Biochemist: The target is the CRISPR-associated exonuclease Cas4 from Acidobacteriota: MTAAPAVAESEEDALPLSGLQHLAFCPRQWALIHLEQAWEENRLTAEGRLLHERVDLPGQTRRESVRTVRGMWLECRRLRLTGRADVVEFRPEPYPVEYKRGKRKPDDCDAVQLCAQALCLEEMLGASIPAGAIFYGDPRRRLEIPFTPQLRERTEQLAATMHRLYRERITPPAQPGPYCRSCSLINICLPEATATQTGAAHWLSQQLRSLKQDL

The starting minibinder is: DEEREEELAEELNKAFKRFFRKVWKLREEGTLTEESLKAVVKELFPDFVKKEDIDDKIDELLKGYEKPDFSSSSGSIDFLLFGFDFIELVRKAR

Predicted complex (target, then binder):
Amino acid sequence: MTAAPAVAESEEDALPLSGLQHLAFCPRQWALIHLEQAWEENRLTAEGRLLHERVDLPGQTRRESVRTVRGMWLECRRLRLTGRADVVEFRPEPYPVEYKRGKRKPDDCDAVQLCAQALCLEEMLGASIPAGAIFYGDPRRRLEIPFTPQLRERTEQLAATMHRLYRERITPPAQPGPYCRSCSLINICLPEATATQTGAAHWLSQQLRSLKQDL
Amino acid sequence: DEEREEELAEELNKAFKRFFRKVWKLREEGTLTEESLKAVVKELFPDFVKKEDIDDKIDELLKGYEKPDFSSSSGSIDFLLFGFDFIELVRKAR
């Protein structure tokens, strides 16, 4: 068997897979959360206890029963990811389901996070997981997400980018757009002022020139 | 009480993580067998083993998986589901 490409040797280097959702949304949002602010994964652990539910259908064996596991721990050594799945359904193949409170958004951030969960489960279980679902609370609708080669590649590229930005301590400049209005960090990010490396320096230089002219 | 329930749930979650990692390593190495699975259970749950005939309990639980094939690629799902059933067995015995 050929050796896999070298990966990080320490699990201390694993990053939360939920960060992929933030990175897919906006690289600067990711950095503000994960480089500038403490990660709060432990707060969710007290509420995310492992729960197991089994539903036996008439005439079926245990392998044919539907089972639901909540708060399942996830890990992927190849991509150096860790996290928890909201729900994994087993019939008997694993089918990850992510619950979102709000509406479906037009971007693929939720799909990237779900795909990352599937990549973890595939490595952990040696299984092939072709699809999962996102349940949106508004309008309480389940949307099936196929894990296409393109989505898998994008998810893996985001994982590599996330680790690079983390290792190198890079906070990317803002890229202002309509999505900034829905960003909870807009007041910290200041996207119009931080869109380029020179935005803040340029602004300051203008203020100093203006002050000299008044004198 | 609710504080005790949360502590138990957290302890079982940690035990499940350790169980899965040990079993997954045996699976990767091609050394996962019914015997090595029982050894992992006995290592991780010594208090449960002292109170129960664990080999008989494991054998009874494995009957629900219709002769699991720990050597196949599909065996990973089987031992994960066994792990869930076993953790529930430990929880009920407490």

Structural biologist: All structures and outcomes here are computed predictions, not laboratory measurements.

Biochemist: What happens with Asp85 to Leu, in the binder's fifth helix?

Structural biologist: It scores far below the starting design. Asp85 forms a salt bridge with the target's Arg67, which leucine cannot do. The variant has no reliable predicted placement, suggesting that this polar contact helps position the helix.

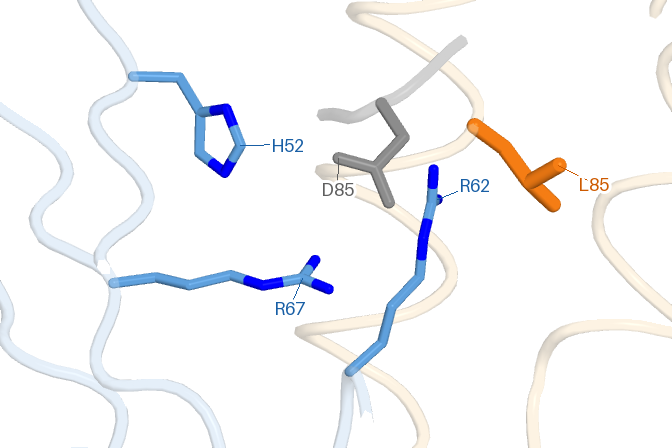
Asp85 to Leu, overlaid on the earlier pose near target His52, Arg62 and Arg67, with the old side chain gray, the new orange and target residues blue. Each close-up shows one of several predicted models, with close polar atoms joined by dashes; the description keeps to bonds found in a majority of the models.

Biochemist: And Leu80 to Arg, in the same helix?

Structural biologist: That underperforms the starting design in silico. Leu80 nestles against the target's Met72, Phe90 and Leu125, whereas the arginine variant cannot be docked with confidence. This greasy patch probably accommodates a charge poorly.

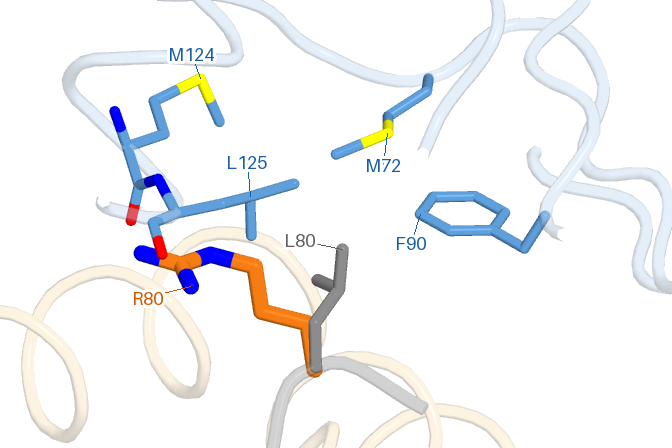
Leu80 to Arg, overlaid on the earlier pose near target Met72, Phe90, Met124 and Leu125.

Biochemist: What about its neighbor, Leu81 to Phe?

Structural biologist: It ranks better and becomes the best design so far. Like leucine, phenylalanine rests against the target's Arg67 and Phe90, but its ring may suit their flat groups better. Binder Tyr65 also gains contact with target Arg62, and binder Asp85 a salt bridge with target Arg54.

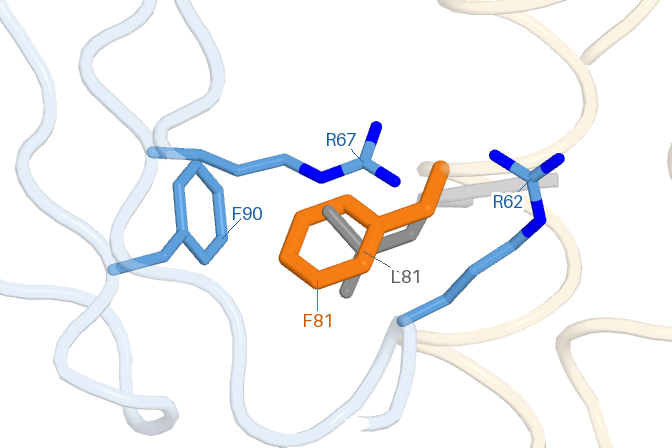
Leu81 to Phe, with target Arg62, Arg67 and Phe90.

Biochemist: Keeping Phe81, how does Phe84 to Glu fare?

Structural biologist: It ranks far worse. Phe84, a turn further along, lies against the target's Leu50, His52, Val69 and Met72. With glutamate the placement becomes uncertain, plausibly because a carboxylate is costly to bury on this mostly nonpolar surface.

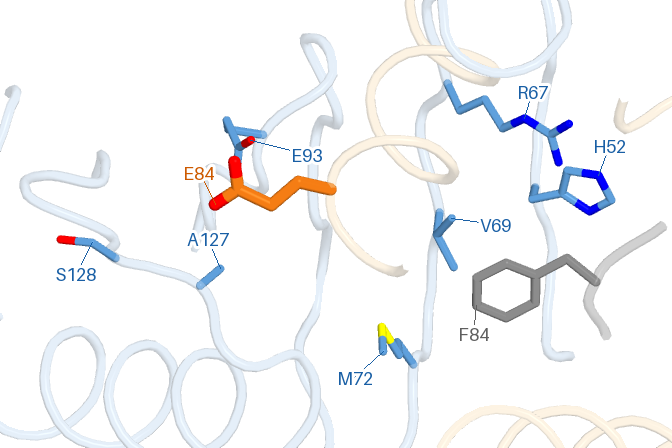
Phe84 to Glu, overlaid on the earlier pose near target His52, Arg67, Val69 and Met72.

Biochemist: Suppose we change Phe81 to Gln?

Structural biologist: The variant scores below the best design so far. Glutamine still touches the target's Arg67 but loses Phe90. The binder shifts, and despite some new contacts, its first helix gives up contacts with target Arg49, Leu50 and Met124. Position 81 seems to need hydrophobic bulk.

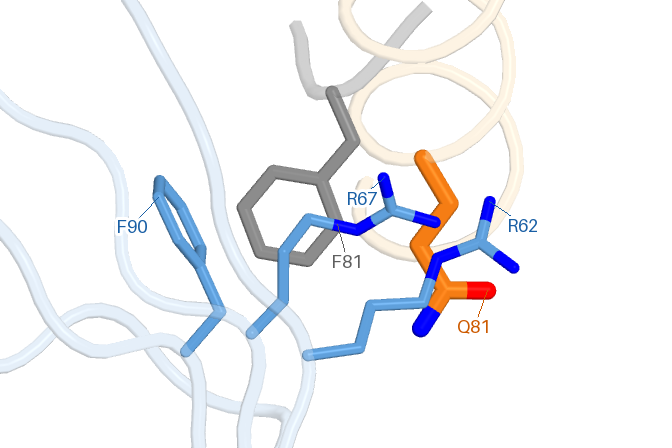
Phe81 to Gln, with target Arg62, Arg67 and Phe90.

Biochemist: In the binder's first helix, what does Trp24 to Arg do?

Structural biologist: It outperforms the best design so far in silico and is carried forward. Tryptophan leans on the target's Glu123 and Met124; arginine instead forms a salt bridge with target Glu75 and lies against Arg77, despite their like charges. The pose shifts too, moving binder Phe16 from target Leu50 to Trp73, so the gain may reflect both the bridge and the reseating.

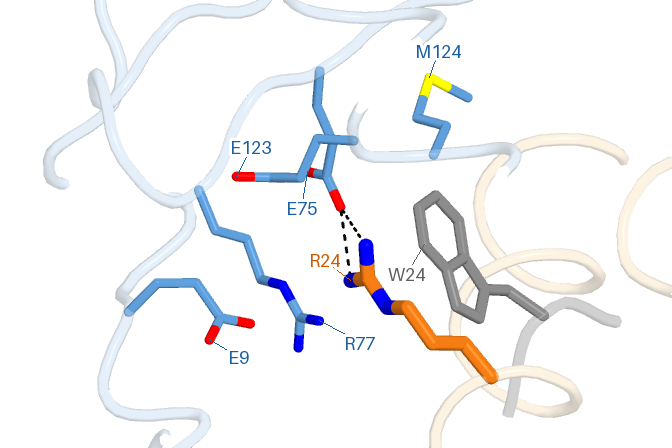
Trp24 to Arg, with target Glu75, Arg77, Glu123 and Met124.

Biochemist: With Arg24 in place, what about Lys17 to Arg?

Structural biologist: The ranking is essentially unchanged, so lysine stays. Both residues in this first-helix position touch the target's Trp73. Arginine adds a salt bridge with target Glu11 in a shifted pose, but an extra bridge need not bring a net gain.

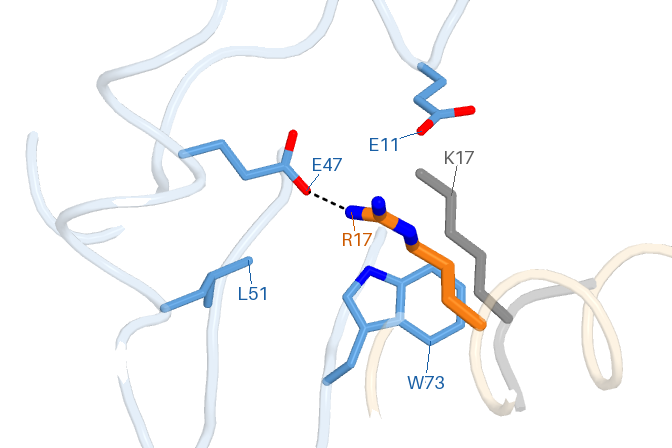
Lys17 to Arg, with target Glu11 and Trp73.

Biochemist: And Glu66 to Leu, in a binder loop?

Structural biologist: It scores about level and is not kept. The pose moves, but neither side chain makes lasting contact with the target.

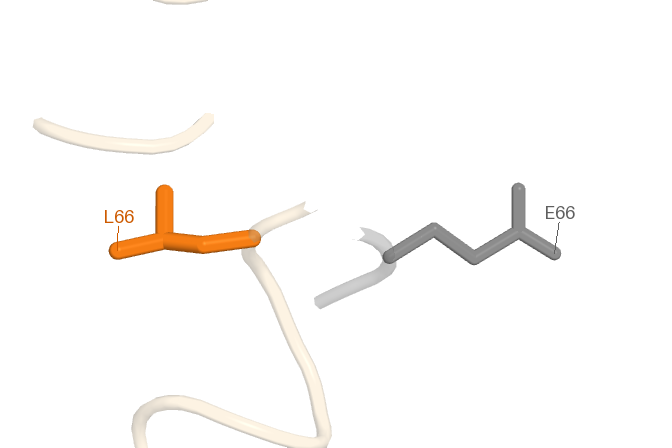
Glu66 to Leu, with the old binder overlaid on the new pose and no target residue close enough to draw.

Biochemist: How does Phe81 to Trp compare?

Structural biologist: It ranks alongside the phenylalanine design, which stays. Tryptophan meets the same target residues, Arg67 and Phe90. Either aromatic ring apparently serves, with no reward for extra size.

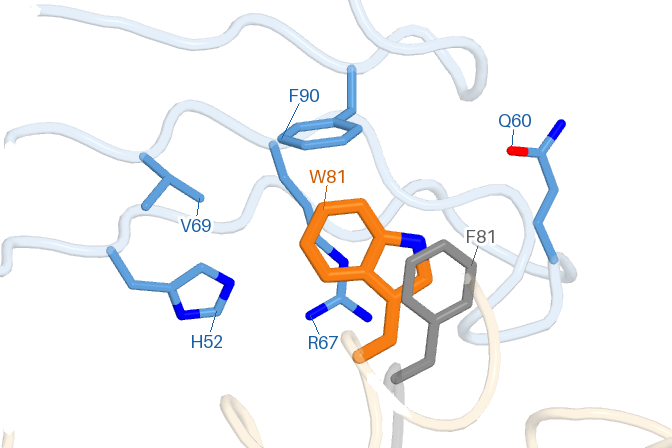
Phe81 to Trp, with target Gln60, Arg67, Val69 and Phe90.

Biochemist: What about Phe48 to Tyr, in the binder's third helix?

Structural biologist: The score hardly moves, so Phe48 remains. Neither ring consistently reaches the target, and the added hydroxyl finds no partner there.

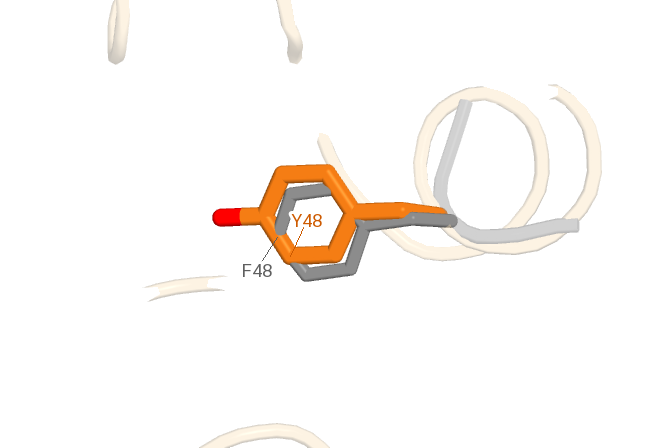
Phe48 to Tyr, with the old binder overlaid on the new pose and no target residue close enough to draw.

Biochemist: And Arg91 to Val, near the end of the fifth helix?

Structural biologist: It performs comparably in silico and is set aside. The binder shifts, but neither arginine nor valine steadily engages the target.

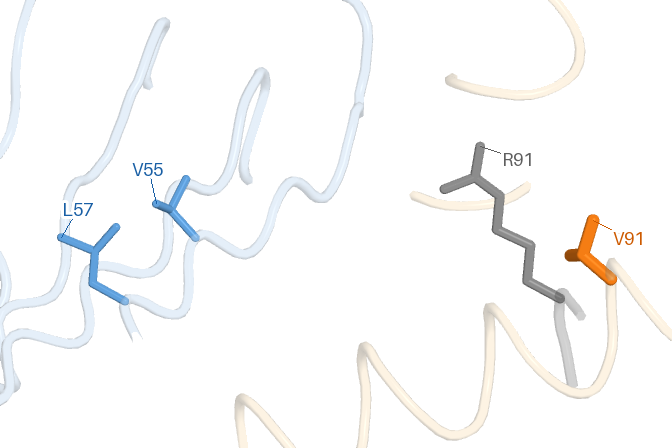
Arg91 to Val, with target Val55 and Leu57.

Biochemist: What does Glu60 to Ser do in the binder's fourth helix?

Structural biologist: It ranks about the same, and Glu60 stays. Both residues lie away from the target, so removing the charge presumably matters little.

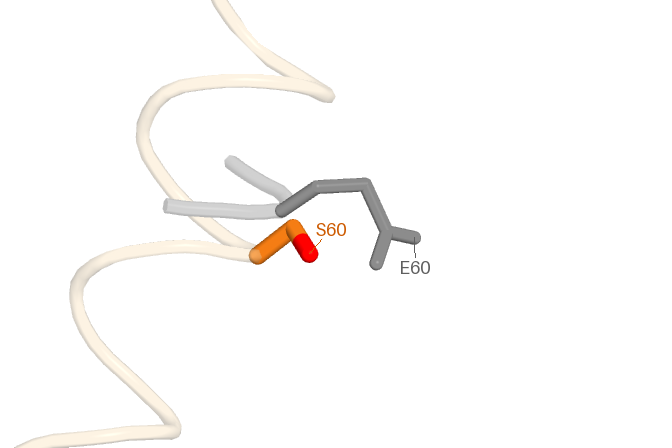
Glu60 to Ser, with no target residue close enough to draw.

Biochemist: How about Lys17 to Leu?

Structural biologist: This substitution underperforms the best design so far in silico. Leucine still touches the target's Trp73, but the pose shifts and binder Phe20 and Arg21 lose that ring. Since arginine is tolerated, a long, flexible, positive side chain may fit best here.

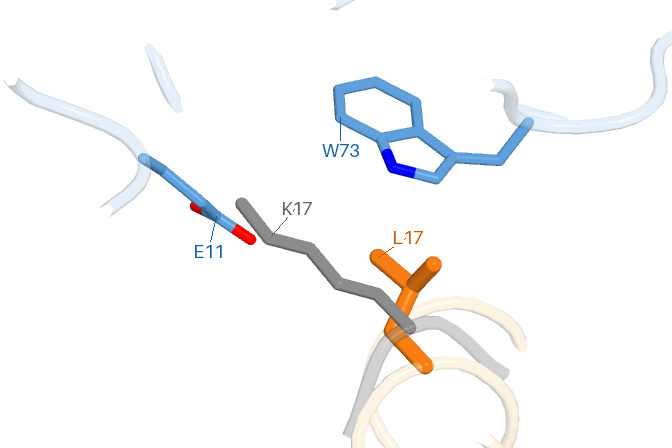
Lys17 to Leu, with target Glu11 and Trp73.

Biochemist: And Asn13 to Glu, a turn earlier in that helix?

Structural biologist: It scores above the best design so far and replaces it. Asparagine simply rests against the target's Arg84, while glutamate forms a salt bridge with it as the pose adjusts. Matching that positive charge is the likely benefit.

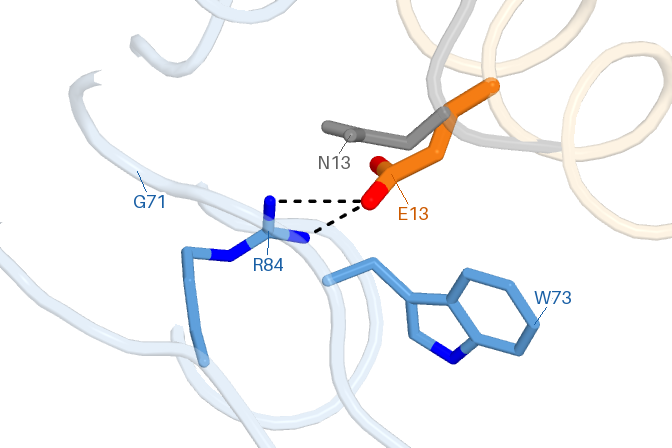
Asn13 to Glu, with target Gly71, Trp73 and Arg84.

Biochemist: With Glu13 and Arg24 now present, how does the binder's Phe84 to Glu fare?

Structural biologist: It ranks far worse. Phe84 now sits against the target's Pro58 and Val69, while glutamate only grazes Val69. The pose shifts: binder Arg27 gains a hydrogen bond to the backbone of target Met124, but binder Ile77 loses target Leu125. Again, a charge seems a poor substitute for the ring.

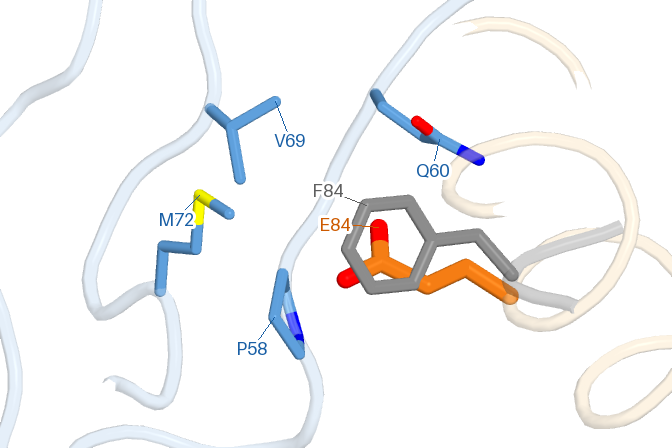
Phe84 to Glu, with target Pro58, Gln60, Val69 and Met72.

Biochemist: Which design is best overall?

Structural biologist: The one combining Leu81 to Phe, Trp24 to Arg and Asn13 to Glu, which ranks far better than the start and has a confidently predicted interface: DEEREEELAEELEKAFKRFFRKVRKLREEGTLTEESLKAVVKELFPDFVKKEDIDDKIDELLKGYEKPDFSSSSGSIDFLFFGFDFIELVRKAR

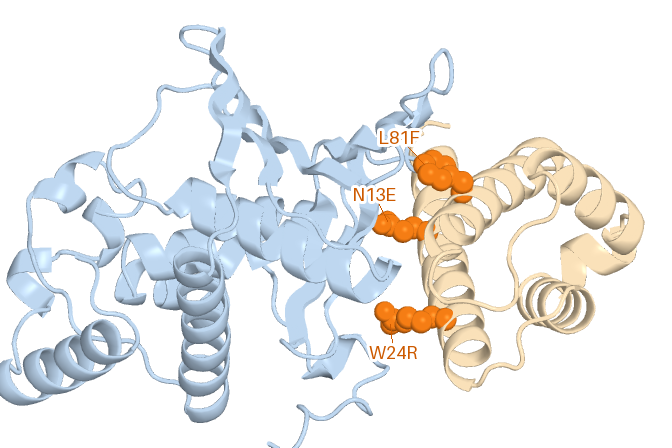
The final complex, with the target pale blue, the binder pale orange and side chains that differ from the start as orange spheres.

Biochemist: So what does this target want from a binder?

Structural biologist: The predictions favor a hydrophobic face on the binder's fifth helix: Leu80 against target Met72, Phe90 and Leu125, an aromatic residue at 81 against Arg67 and Phe90, and Phe84 against Pro58 and Val69. Beside them, binder Asp85 supplies a polar contact, initially to target Arg67 and in the final design to Gln60.

On the first helix they favor complementary charges: Glu13 for target Arg84, Arg24 for target Glu75, and lysine or arginine at 17, by target Trp73 and Glu11. Binder Phe16, Phe20 and Arg21 also gather on Trp73, though their importance is untested.

They disfavor arginine at binder position 80, glutamine at 81, glutamate at 84, and leucine at 17 or 85. The substitutions tried at positions without steady target contact offer no predicted gain.